Researcher: The target is parvalbumin, a calcium-binding protein of bony fish: LGHTHTLSLSHTHTHTHTHTHTHTEEKNNAFSPTVVKMSLTSILSADAIENAVKDCQAPDSFCYKKFFQLCGLSQKSPQEVKDVFCIIDEDNSGFIEEAELKFFLQRFFPGARTLTEKEIKSLLTAADDDSDGRIGVDEFQTMVLS

The starting design is an 87-residue minibinder: GAEARRRAREIIRRTDAEVDEIIRRALREGTLAAKKAGKRAIRRVRGEEIKRIKAIFREAGMEEEGKEVLRVVRDDTFQKIDDLMNQ

Computed backbone of the complex, before any changes:
């Protein structure tokens, strides 16, 4: 007997498809997938973020290695670091552009100061492997985890 | 609405073809240097695509839909670069 097919079809909306490739789920019209949006504090401690930002509140005091250690990101798995990148990549472009880097701390803590030009150059020197003036996910992972 | 979506889809189609050609050329050469050059070229053409898509949806007042379109493009780009570098 064949199988599988079953039932259930509500007819008119068969095409609202989303991909969830890493997890096998039944396709089922009666069960709409919910987009799960992670928040930054589901991965990093809010207190650790605040303390990391306070540690570098003076201009030119930001050090990216110390920041990632203090906020806990350097202790996370590569997938968790990618998840944080996707959260702070607010426009979903896959990049943090040089013009946006002055707001780097604010992506973790909205009341934080802007970075100075010296601090922006330090981030780009550490992360911009392709010299294109932007930080992609693989460069972010390397910067955080190396 | 529909005009913004149509323009964005055309840009994506053309850029996908360009990205596929970059990948094909890098894999034919097969060296790590060629793959790194391919990754850089992919990031360059996708970066220009992203700017155009953002502008289209901003002009149409559809910024939230633009973010979702960009998410799809971003995730595709992540996968293509991972595949290229791990071949």
């Amino acid at each position: 007997l064949g199988h599988t097919h079953t039932l259930s079809l509500s007819h008119t909306h068969t095409h609202t498809h989303t991909h969830t490739h890493t997890h096998t789920e039944e396709k089922n019209n009666a069960f709409s997938p919910t987009v799960v949006k992670m928040s930054l504090t589901s991965i990093l401690s809010a207190d650790a973020i605040e303390n990391a930002v306070k540690d570098c509140q003076a201009p030119d005091s930001f050090c990216y290695k110390k920041f990632f250690q203090l906020c806990g990101l350097s202790q996370k798995s590569p997938q968790e670091v990618k998840d944080v990148f996707c959260i702070i990549d607010e426009d979903n472009s896959g990049f943090i552009e040089e013009a946006e880097l002055k707001f780097f701390l604010q992506r973790f803590f909205p009341g934080a100061r802007t970075l100075t030009e010296k601090e922006i150059k330090s981030l780009l020197t550490a992360a911009d492997d392709d010299s294109d003036g932007r930080i992609g996910v693989d460069e972010f992972q390397t910067m955080v985890l190396s | 609405g529909a005009e913004a979506r149509r323009r964005a889809r055309e840009i994506i189609r053309r850029t996908d073809a360009e990205v596929d050609e970059i990948i094909r050329r890098a894999l034919r050469e097969g060296t790590l240097a060629a793959k790194k050059a391919g990754k850089r070229a992919i990031r360059r053409v996708r970066g220009e695509e992203i700017k155009r898509i953002k502008a289209i949806f901003r002009e149409a007042g559809m910024e939230e839909e633009g973010k979702e379109v960009l998410r799809v493009v971003r995730d595709d780009t992540f996968q293509k670069i991972d595949d290229l570098m791990n071949q």

How does it sit?

Modeller: All structures and binding outcomes here are computed predictions, not measurements. The binder's second helix brings Lys39, Arg43 and Lys54 against acidic target residues, and Ile50 against the target's Ser93 and Phe95. On its third helix, Lys67, Leu70, Arg71 and Arg74 gather around Asn92 in a target loop, while Phe78 meets the target's Lys82, Gly94 and Val137.

Researcher: What comes of changing the binder's isoleucine 50 and lysine 67 to tyrosine?

Modeller: Predicted affinity holds about level, so neither is kept. Tyr50 trades target Phe95 for a hydrogen bond to Asp91's backbone, and Tyr67 also touches Asp91. Losses elsewhere, including binder Lys54's salt bridge, may offset these gains.

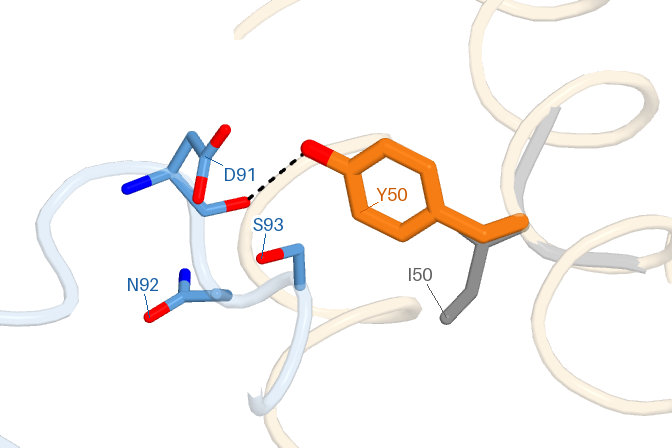
Isoleucine 50 (gray, overlaid on the new pose) to tyrosine (orange), with target Asp91, Asn92 and Ser93 in blue. The close-ups each come from a single predicted structure, whose polar contacts are dashed; some don't hold up in repeat predictions, and the text doesn't count them.

Researcher: And lysine 67 to leucine with arginine 74 to serine?

Modeller: Predicted affinity falls sharply, and no reliable pose emerges. Serine is probably too short to replace Arg74's contacts, including a salt bridge to target Asp89, though either replacement could be responsible.

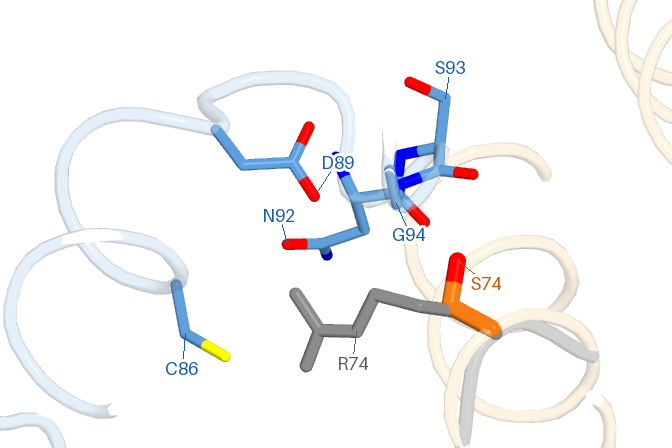
Arginine 74 to serine, overlaid on the earlier pose beside target Cys86, Asp89 and Asn92.

Researcher: Arginine 71 to glutamine?

Modeller: That variant is expected to be a weaker binder. Arg71 rested against target Asn92. Glutamine may pack less well there, but the pose is too uncertain to tell.

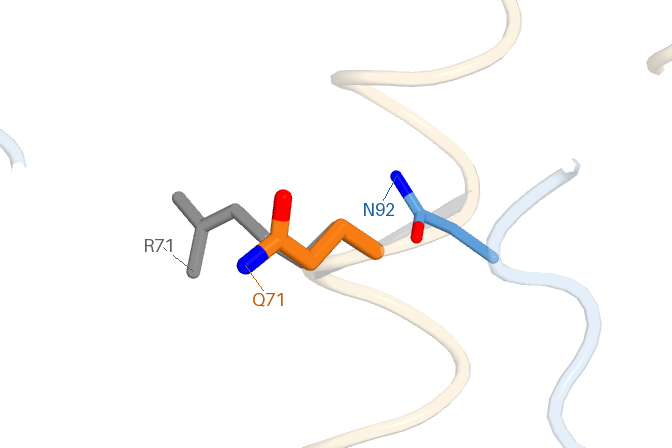
Arginine 71 to glutamine, overlaid on the earlier pose beside target Asn92.

Researcher: What about arginine 43 to tyrosine?

Modeller: Predicted affinity hardly moves, and arginine stays. Tyrosine still meets target Phe95 but gives up salt bridges to Asp130, Asp132, Asp138 and Glu139, suggesting that aromatic packing can substitute for charge here.

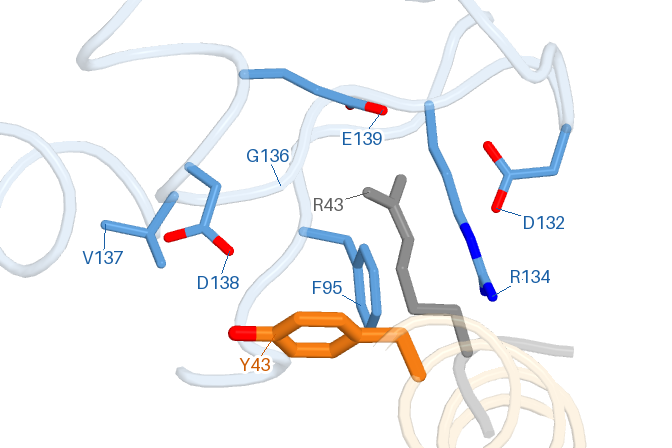
Arginine 43 to tyrosine, with target Phe95, Asp132, Asp138 and Glu139.

Researcher: Phenylalanine 78 to arginine?

Modeller: Predicted affinity falls steeply, leaving no dependable pose. The ring lay against target Lys82 and Val137, where a positive charge probably suits neither the lysine nor the nonpolar valine.

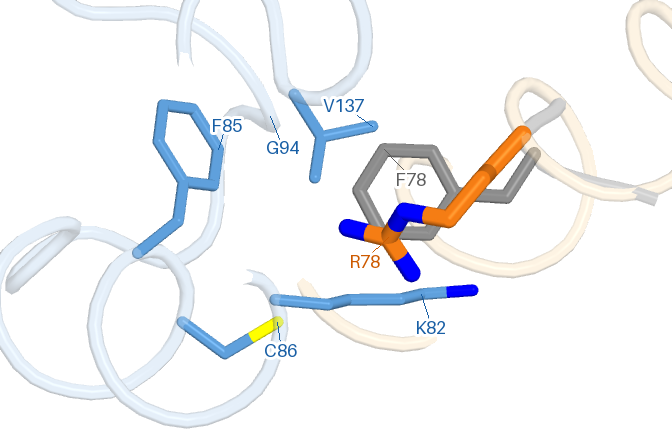
Phenylalanine 78 to arginine, overlaid on the earlier pose near target Lys82 and Val137.

Researcher: Leucine 70 to histidine?

Modeller: This is expected to be a much weaker binder, and it cannot be placed reliably. Leucine leaned on target Asn92, and a rigid, more polar ring may fit that space poorly.

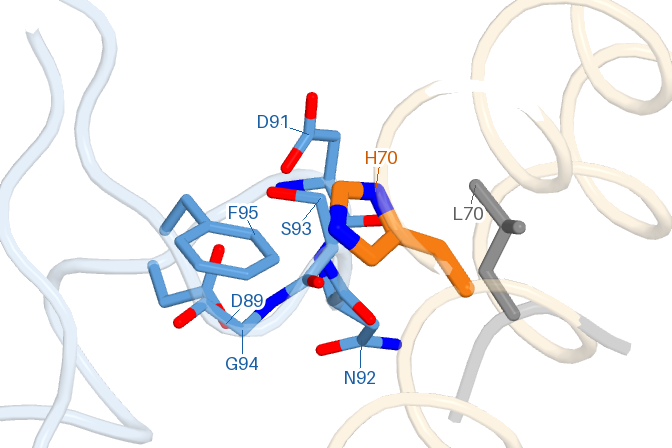
Leucine 70 to histidine, overlaid on the earlier pose near target Asp91, Asn92 and Ser93.

Researcher: How does phenylalanine 78 to methionine fare?

Modeller: Predicted affinity falls. Methionine keeps target Val137 and reaches Phe85, but leaves Lys82 and Gly94. A flexible nonpolar chain seems only a partial substitute for the flat ring.

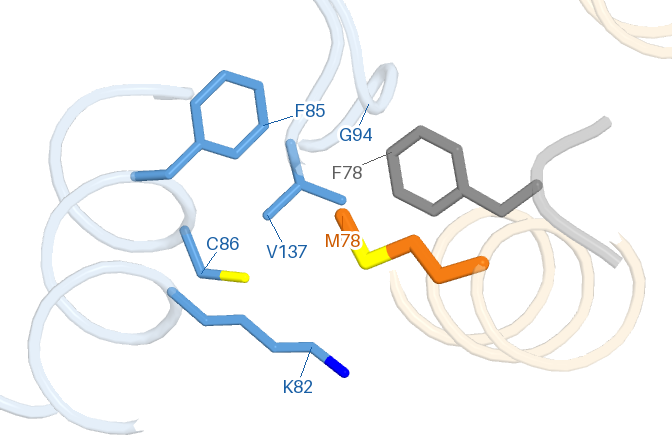
Phenylalanine 78 to methionine, with target Lys82, Phe85, Gly94 and Val137.

Researcher: And phenylalanine 78 to glutamate?

Modeller: A far weaker binder is expected, with no trustworthy pose. Although target Lys82 could offer a salt bridge, burying a carboxylate beside Val137 probably costs too much.

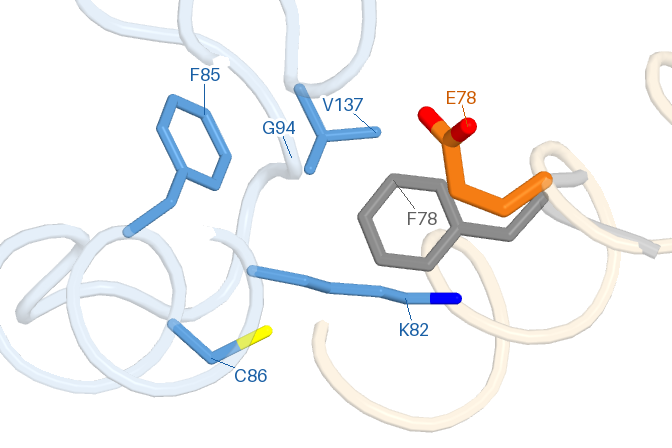
Phenylalanine 78 to glutamate, overlaid on the earlier pose near target Lys82 and Val137.

Researcher: Isoleucine 50 to valine?

Modeller: Predicted affinity rises, making this the best design so far, and Val50 carries forward. It keeps target Ser93 but no longer reaches Phe95. The contacts don't explain the gain; perhaps a smaller side chain lets the helix settle better.

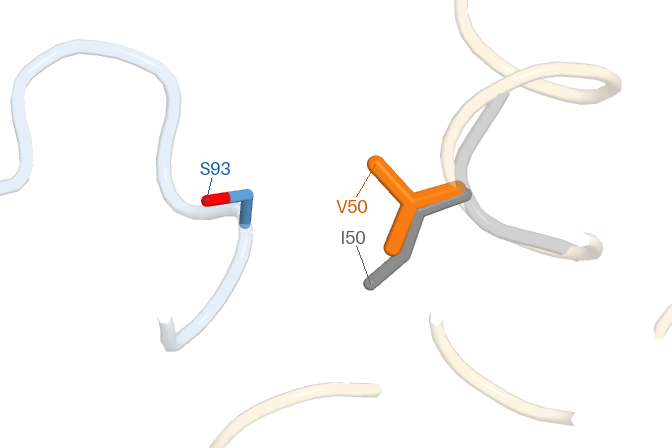
Isoleucine 50 to valine beside target Ser93, with the old binder overlaid on the new pose.

Researcher: On that design, what does arginine 71 to proline do?

Modeller: Predicted affinity falls a long way. Proline still touches target Asn92, but the binder's Lys67 and Leu70 lose their hold on it. Lacking a backbone amide hydrogen, proline probably distorts the helix.

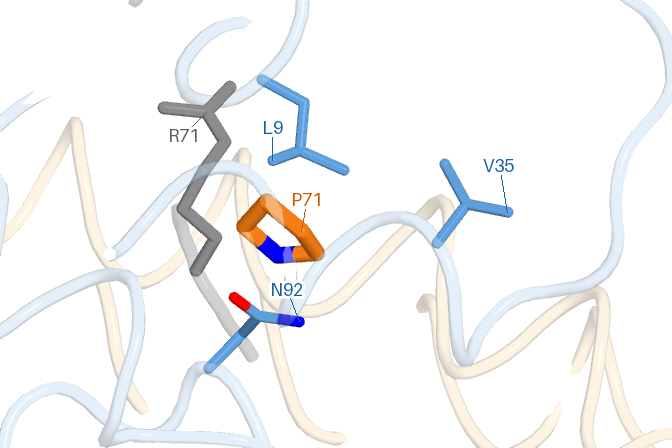
Arginine 71 to proline, with target Leu9, Val35 and Asn92.

Researcher: Arginine 71 to serine together with arginine 74 to glutamine?

Modeller: The variant is expected to be a much weaker binder, and its pose is uncertain. Both arginines contacted target Asn92, and neutral glutamine cannot reproduce the salt bridge to Asp89. The two effects can't be separated.

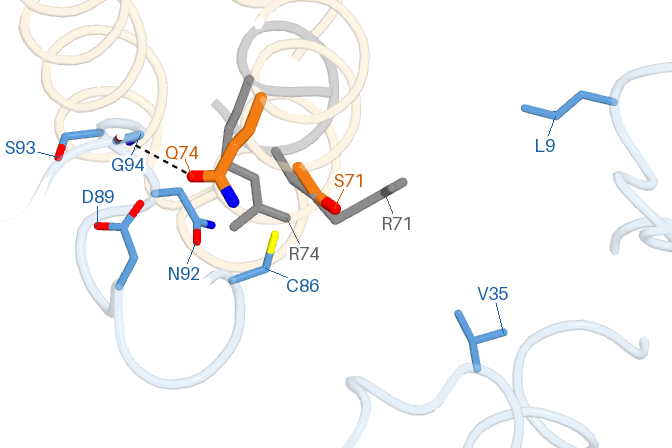
Arginine 71 to serine and arginine 74 to glutamine, with target Cys86, Asp89 and Asn92.

Researcher: Arginine 74 to leucine alone?

Modeller: Predicted affinity falls heavily, with no credible pose. Arginine lay along target Cys86 and Gly94, paired with Asp89 and hydrogen-bonded to Asn92. Leucine offers only nonpolar packing, which apparently isn't enough.

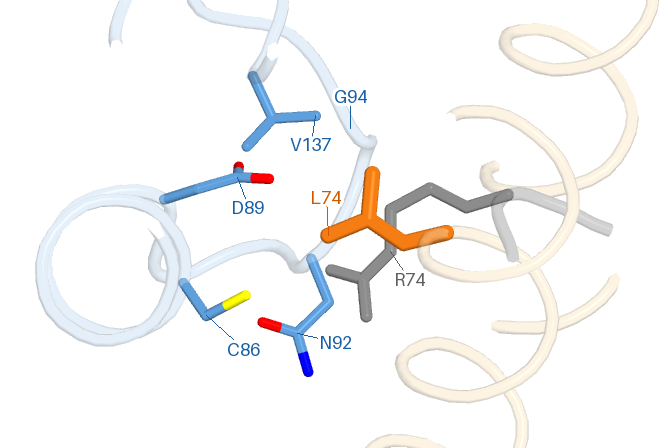
Arginine 74 to leucine, with target Cys86, Asp89, Asn92 and Gly94.

Researcher: Glutamate 68 to glutamine?

Modeller: Predicted affinity is essentially unchanged, so glutamate remains. It only grazed target Ala30, Phe31 and Val35, and glutamine finds no lasting contact, suggesting a peripheral position.

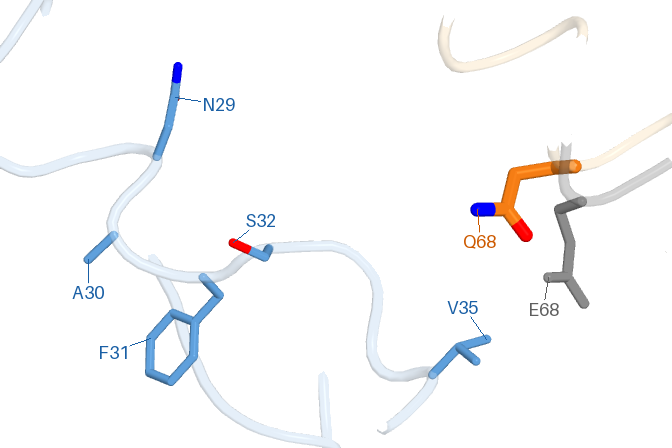
Glutamate 68 to glutamine, with target Ala30, Phe31 and Val35.

Researcher: What of lysine 39 to tyrosine with lysine 67 to histidine?

Modeller: Predicted affinity falls. Tyr39 replaces a salt bridge to target Asp138 with a hydrogen bond and packing. His67 keeps the backbone hydrogen bond to target Asn92 and adds contact with Asp91. Losing positive charge near an acidic surface may hurt, but neither replacement is isolated.

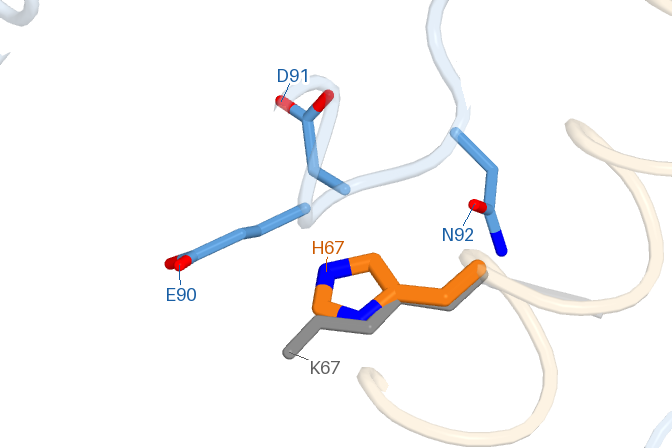
Lysine 67 to histidine near target Glu90, Asp91 and Asn92, with the old binder overlaid on the new pose.

Researcher: Arginine 13 to asparagine with arginine 74 to histidine?

Modeller: That is expected to be a far weaker binder, without a reliable pose. Arg13, on the binder's first helix, had no stable target contact, so the likelier cause is the short, mostly neutral histidine failing to pair with target Asp89.

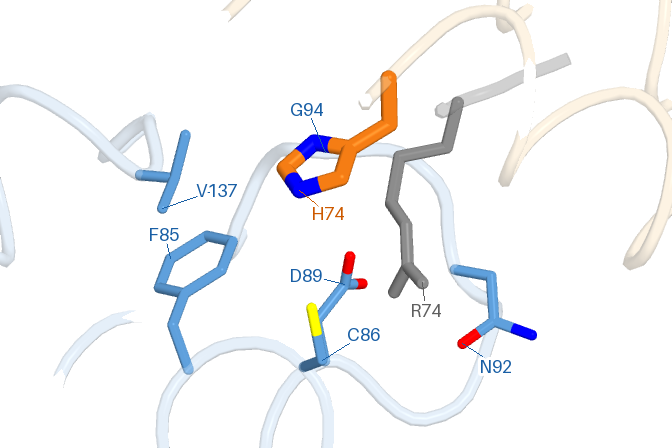
Arginine 74 to histidine, with target Cys86, Asp89 and Asn92.

Researcher: Glycine 47 to tryptophan?

Modeller: Predicted affinity rises, and Trp47 joins Val50 in the best design so far. Glycine, on the second helix, scarcely reached target Phe95 and Arg134. Tryptophan lies against both and Glu97, its broad ring apparently filling unused space.

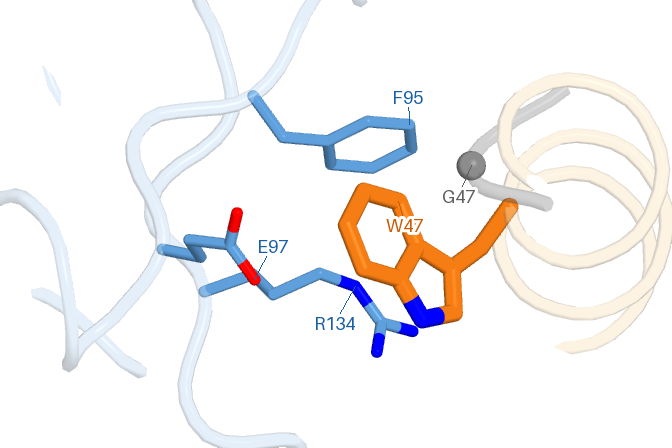
Glycine 47 to tryptophan, with target Phe95, Glu97 and Arg134.

Researcher: Arginine 40 to methionine?

Modeller: Predicted affinity stays about the same, and the replacement is dropped. Methionine preserves packing against target Asp130 without the salt bridge arginine makes in this design, so that bridge seems to add little.

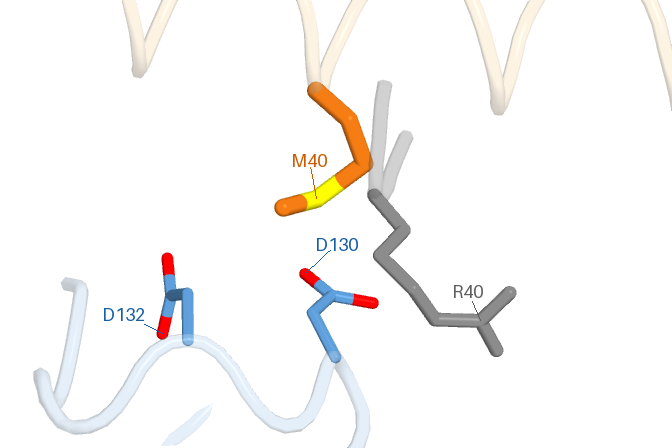
Arginine 40 to methionine, with target Asp130 and Asp132.

Researcher: Arginine 43 to tryptophan with arginine 71 to leucine?

Modeller: This variant is expected to be a stronger binder, and both are kept. Trp43 sheds arginine's salt bridges but stays on target Phe95, while Leu71 stays on Asn92. As the pose shifts, binder Lys54 gains a salt bridge to target Glu97. Nonpolar packing may suit both sites, though neither replacement can take the credit alone.

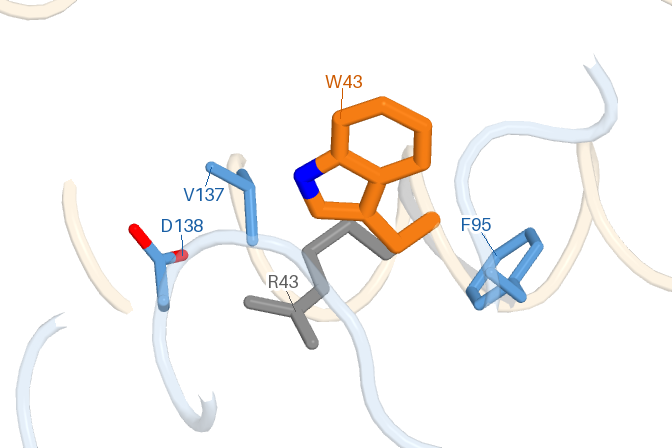
Arginine 43 to tryptophan near target Phe95, Val137 and Asp138, with the old binder overlaid on the new pose.

Researcher: Phenylalanine 78 to tryptophan?

Modeller: Predicted affinity falls sharply, so phenylalanine stays. Tryptophan retains target Lys82, Cys86 and Val137 and adds Phe85, so the contacts don't account for the loss. The larger ring may push the binder into a poorer position.

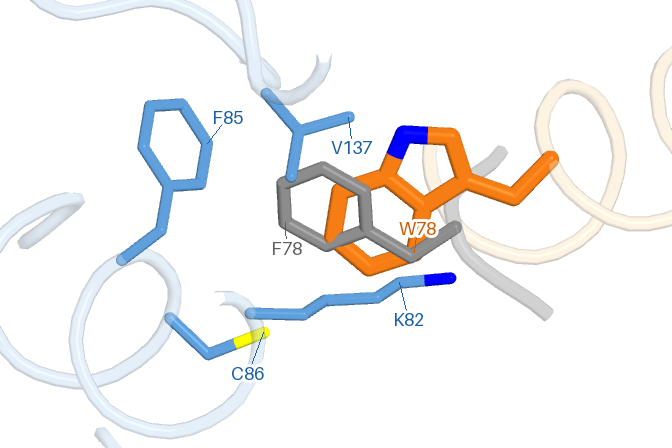
Phenylalanine 78 to tryptophan, with target Lys82, Phe85, Cys86 and Val137.

Researcher: Which design is best overall?

Modeller: The one carrying Trp43, Trp47, Val50 and Leu71. It has a confidently predicted interface and is expected to be a far stronger binder than the start: GAEARRRAREIIRRTDAEVDEIIRRALREGTLAAKKAGKRAIWRVRWEEVKRIKAIFREAGMEEEGKEVLLVVRDDTFQKIDDLMNQ

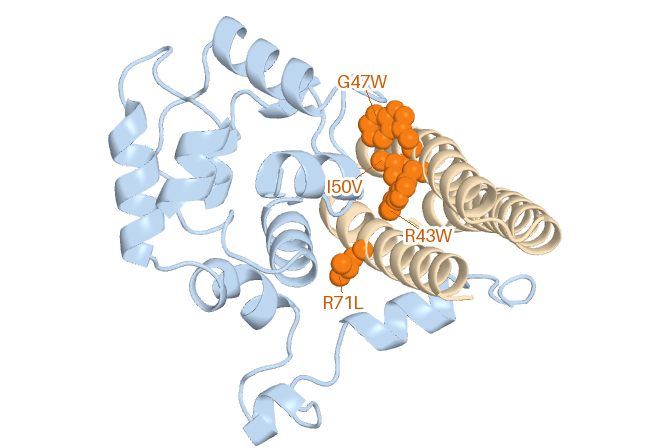
The final complex, with the target pale blue, the binder pale orange and the replaced side chains as orange spheres.

Researcher: So what does this target want from a binder?

Modeller: On the binder's third helix, the predictions favor Arg74, long and positive enough to pair with target Asp89, and Phe78, a medium-sized nonpolar ring against Lys82, Cys86 and Val137. The binder's Leu70 and Leu71 supply packing around target Asn92.

On the second helix, they favor a large aromatic at 47 against target Phe95, Glu97 and Arg134, and a small nonpolar residue at 50 beside Ser93. Binder position 43 accepts an aromatic in place of its salt bridges, while lysines at 39 and 54 complement the target's acids. Binder positions 40 and 68 seem less demanding.

The predictions argue against charge or extra bulk at 78, where even methionine falls short, and against shorter neutral residues at 74, histidine at 70, and glutamine or helix-breaking proline at 71.